A lone tyrosine stands out at our site, the only aromatic side chain on a mostly helical surface of leucines and charged residues. It belongs to our target, a winged helix-turn-helix domain-containing protein from Oxalobacteraceae, and our binder is a nanobody.

Here is the target: MPTLRQDATYISFPEILSSVLENSALPALGPFEQRILRTVARAGYDKSRLSVRDLMAMRELGAAATIHSRLKSMQKKGWISLADTEDARRKQVVLTEPALRILDEVGTRIEQTSKNKCL

And here is the starting nanobody: QVQLQESGGGLVMTGGSLRLSCAVSGRNTSGLTIAWFRQAPGKEREFVSGMKWYSDRTYSADSVKDRFTISRDKTKNTVYLQMNSLKPEDTAVYYCAASERFFFFPRFKEEDYDYWGQGTQVTVSS

Predicted starting complex, target first:
Amino acid sequence: MPTLRQDATYISFPEILSSVLENSALPALGPFEQRILRTVARAGYDKSRLSVRDLMAMRELGAAATIHSRLKSMQKKGWISLADTEDARRKQVVLTEPALRILDEVGTRIEQTSKNKCL
Amino acid sequence: QVQLQESGGGLVMTGGSLRLSCAVSGRNTSGLTIAWFRQAPGKEREFVSGMKWYSDRTYSADSVKDRFTISRDKTKNTVYLQMNSLKPEDTAVYYCAASERFFFFPRFKEEDYDYWGQGTQVTVSS
């Protein structure tokens, strides 16, 4: 299996992320923050732009005030930042470079696991 | 929002070397996936080599992986393609391409890339 499907990546995400974070400069995320992280990463994959307002409107994530508080926490922890868009009033929630490095390492470990299983 | 400009193409003898450059500018460039593609006359554009701006991992097509190396210099906001041991079949227009999408795995298809340079011609003579 030389290529992994994107949907298979999310099955192993919490365990692999926890392992990668043991040696990371970024603070750990709780389960709710990890759901937000995965939502932002999926949006990055789907070319969807998500503002703070867009995330706060996602009822499946939780109450709007709680989402807002967690986004502020994730920003202070260095996981996310706000990026300008063509509409200066609307900022996109994006992953920071350190967060992107962590997720790249997660993907590498998933790929290595799949190659081992195919041997 | 992201602009790419290739340079460094030209005529070179079989067995020679060239280094292509891709100047990257615009906003939010630190999250990019960047790749080189090439298109020979009468052929489809094909993947050559790629990397993510924030990672040291690189990926190359099997036909070039022992001869071509992609790299980047963050201080110059530039991506390079070092091409060694050039062959006539390497003759093509070479394109720099970028995507703002987050990918867990390497992406080899042109539809995964949203921003493109104008291309630089590489011609390898016998």

Nothing here is measured: the structures are predicted, and every outcome is inferred from them. Numbering runs sequentially along each chain, without an antibody scheme. Replacements are always in the binder, and each variant is built on the best design so far, the template.

## Reworking CDR3

We begin with F102E/F105G/K109R. Phe102 packs against target Ala41, Gly44, Leu100 and Leu103, its backbone hydrogen-bonded to Gly44. Phe105 touches target Ile110 and Glu111, while Lys109 has no steady partner.

Against the starting design, these replacements raise predicted affinity greatly, and all enter the template. Glu102 keeps its hold on Gly44 and Leu100, Gly105 bonds through its backbone to target Asp104, and Arg109 stays free. The pose shifts, bringing binder Phe104 onto target Leu100 and Asp104, though CDR2 loses some contacts. Shedding bulk may let the loop reseat, but no single replacement can take the credit.

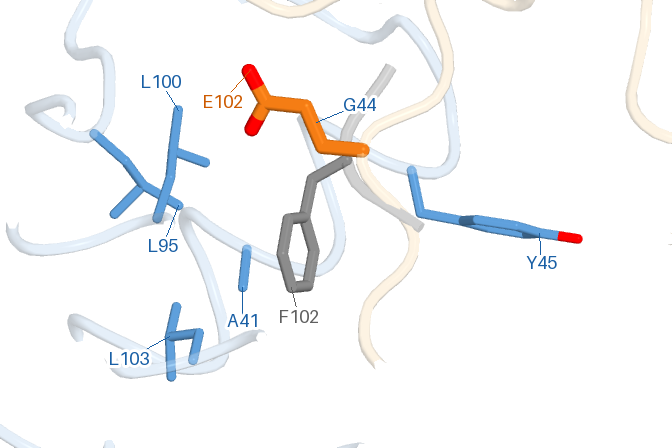
F102E near target Ala41, Gly44, Leu100 and Leu103, with the old side chain gray, the new one orange and the target blue. Throughout, dashed lines are the polar contacts of just the one model drawn; the text goes by what most predictions agree on, which may be fewer bonds.

## A hydroxyl and a proline

Next comes Y54F/R101P/F108L. In CDR2, Tyr54 lies against target Glu97, Leu100, Arg101 and Asp104. The binder's own Arg101, in CDR3, hydrogen-bonds to the backbone of target Tyr45 and packs on Tyr45 and Lys47. Phe108 makes no steady contact.

The predicted effect is strongly unfavorable, and the template stands. No reliable pose emerges; proline may remove the arginine's contacts and constrain the loop.

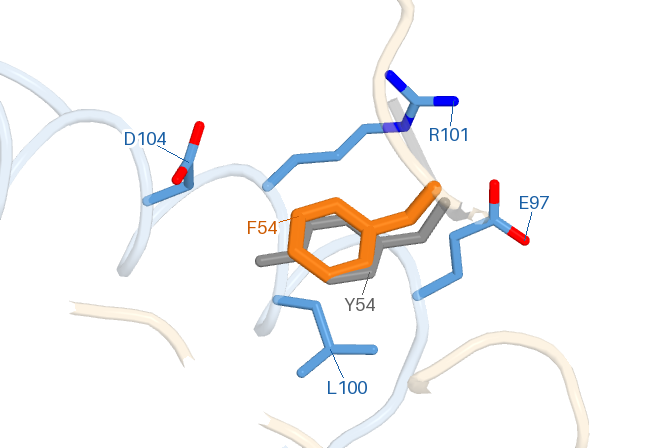
Y54F beside target Glu97, Leu100, Arg101 and Asp104.

## Position 101 alone

R101Y exchanges that arginine, which sits close to the like charge of target Lys47, for a neutral ring.

In this variant, the modelled interaction is greatly weakened, with no trustworthy pose. Arginine's reach and hydrogen bonding apparently outweigh any repulsion, and we keep it.

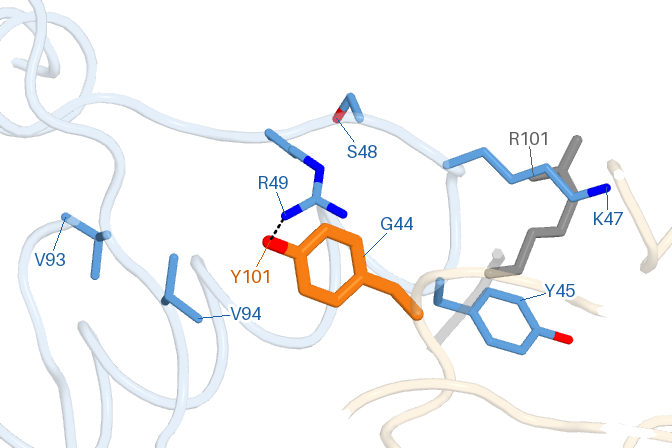
R101Y near target Gly44, Tyr45 and Lys47.

## Both arginines and a proline

R57K/R101Y/P106S repeats that replacement. It also changes Arg57, salt-bridged to target Glu105, and Pro106, which rests on target Thr108 and Glu111.

The variant's predicted affinity decreases sharply, and it finds no convincing pose. R101Y alone could account for that, so we learn little about its companions.

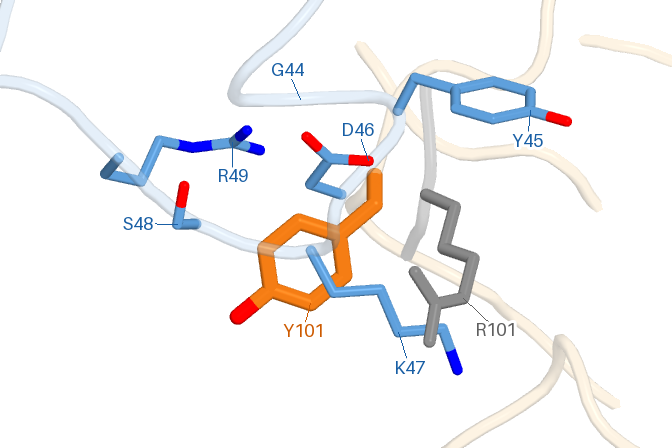
R101Y near target Tyr45, Asp46 and Lys47.

## Phenylalanine at 102

In I34M/E102F/P106S, Ile34 has no steady partner, Glu102 contacts target Gly44 and Leu100, and Pro106 touches Thr108 and Glu111.

Relative to the template, this lowers predicted affinity greatly, and the pose becomes uncertain. The restored ring may not suit the reseated loop, though the other replacements could be responsible.

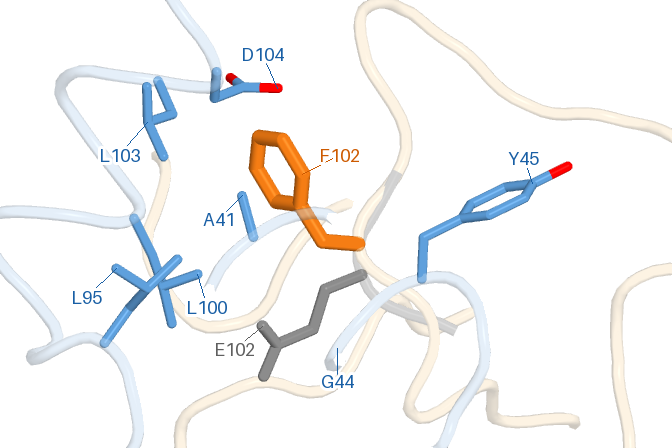
E102F near target Ala41, Gly44, Leu100 and Leu103.

## A threonine in CDR1

T29I makes a polar residue hydrophobic, at a position with no steady target contact.

The prediction is favorable, and this becomes the template. Ile29 is no more engaged than the threonine. Elsewhere, binder Trp53 now packs on target Glu97 and Leu100, while Tyr54 leaves Glu97 and hydrogen-bonds to target Asp104. The benefit looks indirect, and the contacts do not reveal how it arises.

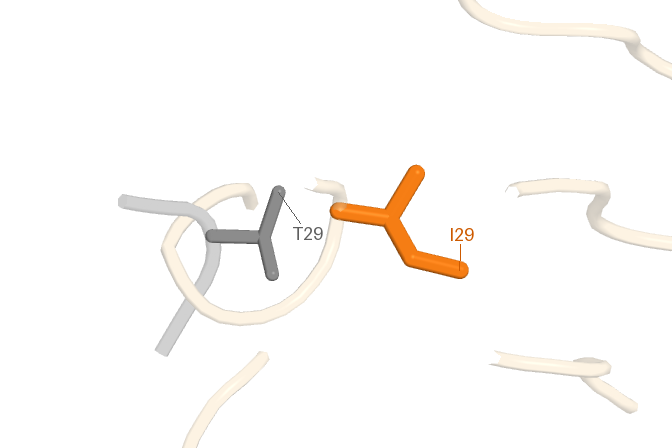
T29I, with no target residue close enough to draw.

## Polar groups exchanged

Now consider Y54F/R101Q/F103Y. Tyr54 donates that new hydrogen bond to target Asp104, while binder Arg101 and Phe103 both lean on target Tyr45.

Here the computed interaction is much weakened, so the template stays. Phe54 keeps its packing but loses the bond to Asp104. Gln101 still bonds to the Tyr45 backbone but no longer packs on that residue, although Tyr103 does. Binder Asp112 loses Tyr45 as well. Losses in both loops probably contribute.

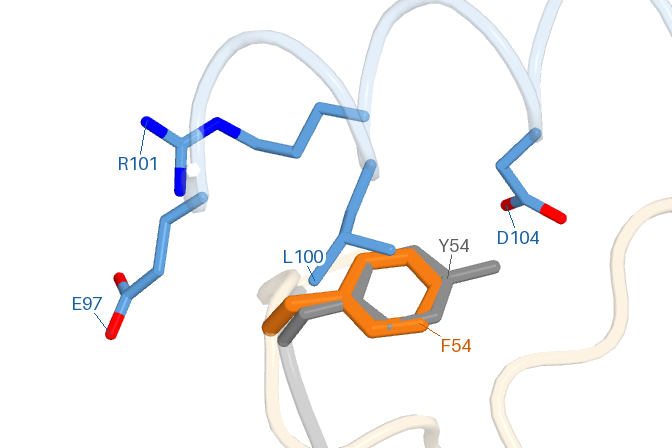
Y54F beside target Leu100, Arg101 and Asp104.

## Position 54 alone

Y54M puts a flexible chain in place of the ring that packs on target Leu100, Arg101 and Asp104 and hydrogen-bonds to the latter two.

This variant's expected affinity decreases steeply. Met54 touches only Glu97 and Leu100, the hydrogen bonds vanish, and binder Trp53 and Glu102 lose some packing. We keep tyrosine, which seems to supply both a flat surface and a well-placed hydroxyl.

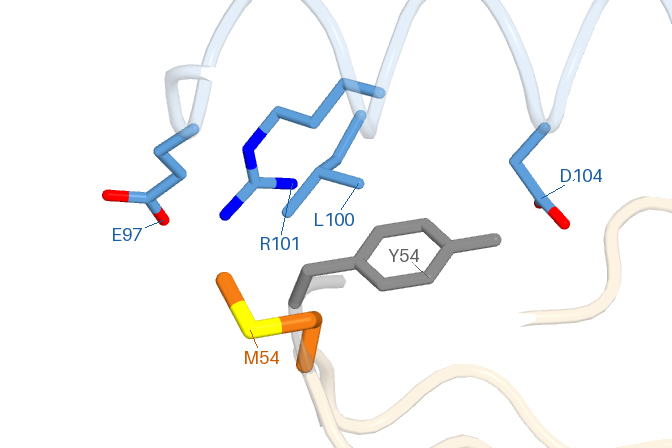
Y54M beside target Glu97, Leu100, Arg101 and Asp104.

## Shorter side chains

Y54A/R57K/R101Q alters the binder residues that contact target Asp104, Glu105 and Tyr45, respectively.

With the template as baseline, it lowers predicted affinity greatly and yields no dependable pose. Lysine preserves the charge, but alanine and glutamine plausibly give up too much packing.

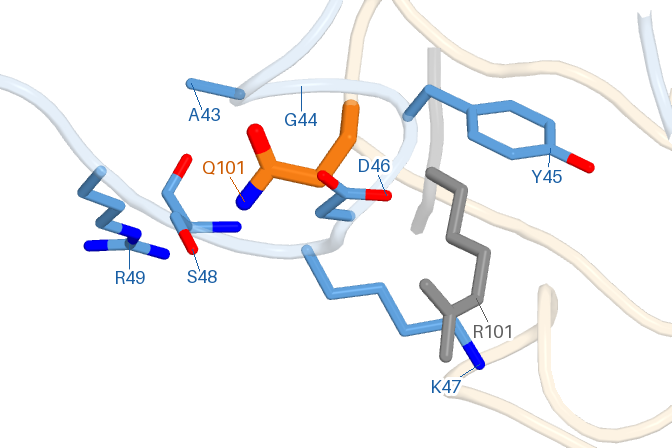
R101Q near target Gly44, Tyr45 and Lys47.

## Around the target's aspartate

Y54W/F104L/G105K changes residues that converge on target Asp104. Tyr54 and the Gly105 backbone hydrogen-bond to it, and Phe104 packs on it and on target Met1, Leu100 and Leu103.

The computed effect is strongly unfavorable, with no credible pose. Tryptophan lacks the hydroxyl, leucine covers less surface, and lysine may crowd the loop despite its complementary charge.

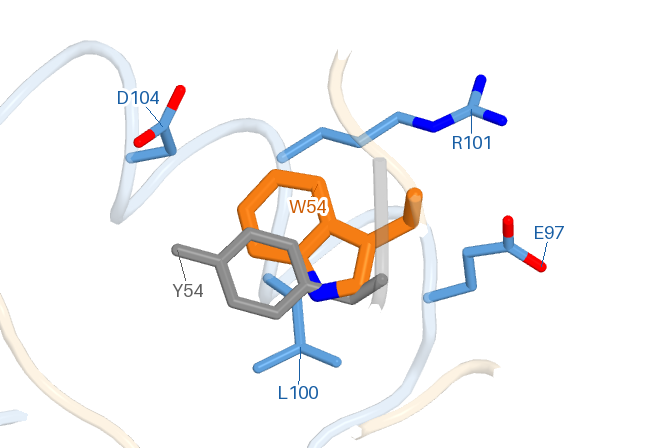
Y54W beside target Leu100, Arg101 and Asp104.

## Moving an acid

Y54D/F104L/D114G replaces the rings lying on target Leu100 and Asp104, along with Asp114, which is salt-bridged to target Lys47.

The predicted interaction is greatly weakened, and the placement is unreliable. Asp54 might repel target Asp104, but the missing rings or salt bridge could matter as much.

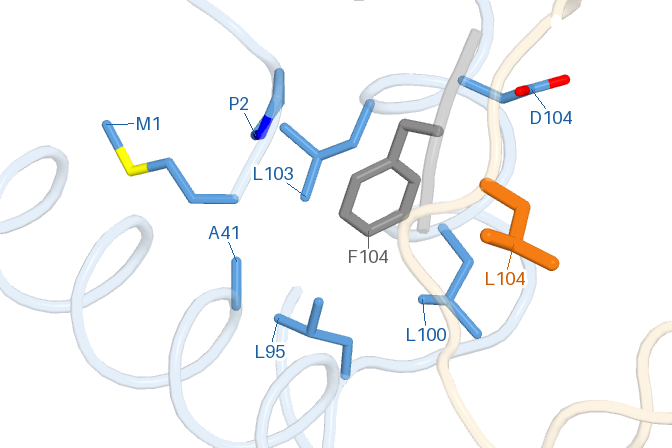
F104L near target Leu100, Leu103 and Asp104, with the variant laid onto the earlier design's pose.

## Along CDR3

In R101S/F104I/P106G, binder Arg101 gives way beside target Tyr45, Phe104 beside Leu100 and Leu103, and Pro106 beside Thr108 and Glu111.

Modelled affinity decreases sharply, and no pose is convincing. Shrinking the arginine and phenylalanine together probably costs too much contact; the glycine's part cannot be separated.

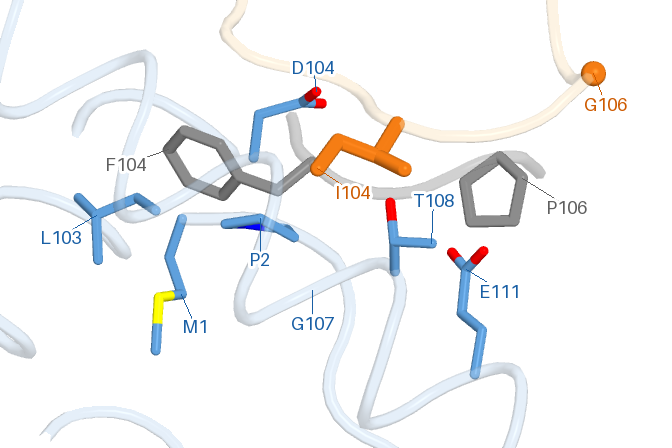
F104I and P106G near target Leu103, Asp104, Thr108 and Glu111.

## The neighboring phenylalanines

F103I/F104L/D114Y changes Phe103 on target Tyr45, Phe104 on the target's leucines, and Asp114 opposite target Lys47.

This lowers predicted affinity greatly, leaving the template unchanged. Ile103 leaves Tyr45 and only grazes Asp104, Leu104 keeps just Leu103 and Asp104, and Tyr114 has no steady partner. The smaller aliphatic chains appear to cover less of the site, and the salt bridge is gone too.

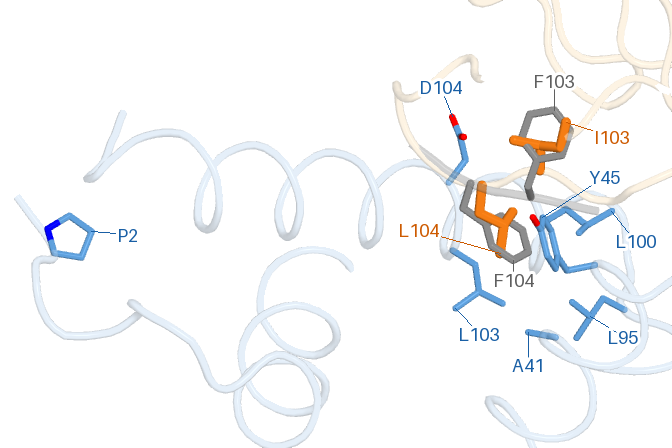
F103I and F104L near target Tyr45, Leu100, Leu103 and Asp104.

## Methionine, glycine and phenylalanine

In I34M/P106G/Y113F, only Pro106 has steady contacts, packing on target Thr108 and Glu111.

The predicted effect is favorable, and all these replacements join the template. Gly106 and neighboring Arg107 now make backbone hydrogen bonds to target Glu111, while Met34 and Phe113 stay uninvolved. Glycine offers the backbone NH that proline lacks, a plausible explanation, although it is never tested alone.

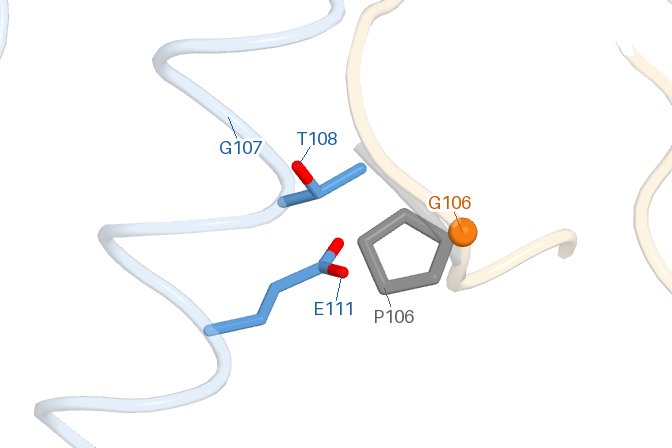
P106G beside target Gly107, Thr108 and Glu111.

## Serines and a valine

In W53S/E102S/G105V, Trp53 packs on target Glu97 and Leu100, Glu102 contacts Gly44 and Leu100, and Gly105 bonds to Asp104.

The computed interaction is much weakened, with no reliable pose, so we retain the template. The serines probably surrender packing on Leu100, and branched valine may hinder the backbone's approach.

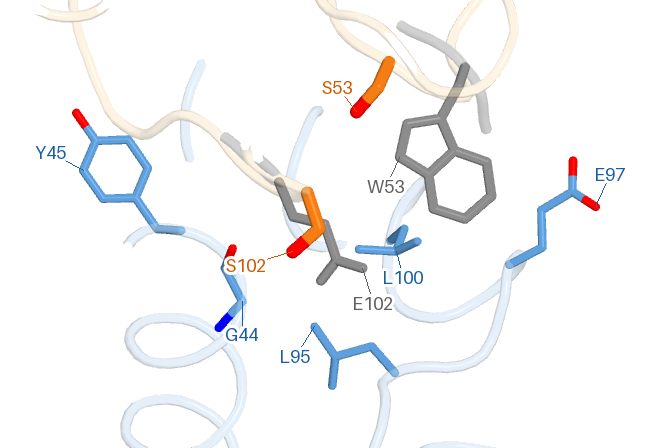
W53S and E102S near target Gly44, Glu97 and Leu100.

Our best design therefore carries T29I/I34M/F102E/F105G/P106G/K109R/Y113F. It is predicted to bind far better than the start, with a confidently modelled interface.

Here is its sequence: QVQLQESGGGLVMTGGSLRLSCAVSGRNISGLTMAWFRQAPGKEREFVSGMKWYSDRTYSADSVKDRFTISRDKTKNTVYLQMNSLKPEDTAVYYCAASEREFFGGRFREEDFDYWGQGTQVTVSS

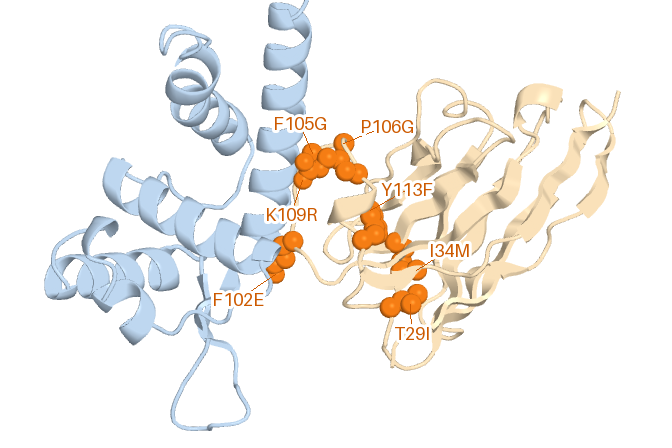
The final complex, with the target pale blue, the binder pale orange and side chains that differ from the start as orange spheres.

So what does this target want? The predictions favor aromatic binder residues at 53, 54 and 104 around target Leu100, with tyrosine at 54 also hydrogen-bonding to Asp104. Around target Tyr45, they favor arginine at 101 and a ring at 103. The evidence is clearest for 54 and 101, where single replacements are costly.

They also favor glycines at 105 and 106, whose backbones reach target Asp104 and Glu111, and glutamate at 102 against Gly44, though these only appear in combinations. Charges pair up around them: binder Lys52 with target Asp104, Arg57 with Glu105, and Glu100 and Asp114 with Lys47. On this computed evidence, avoid shrinking the contacting rings at 53, 54, 103 and 104, adding bulk at 105, or giving up binder Arg101 merely because a like charge lies nearby.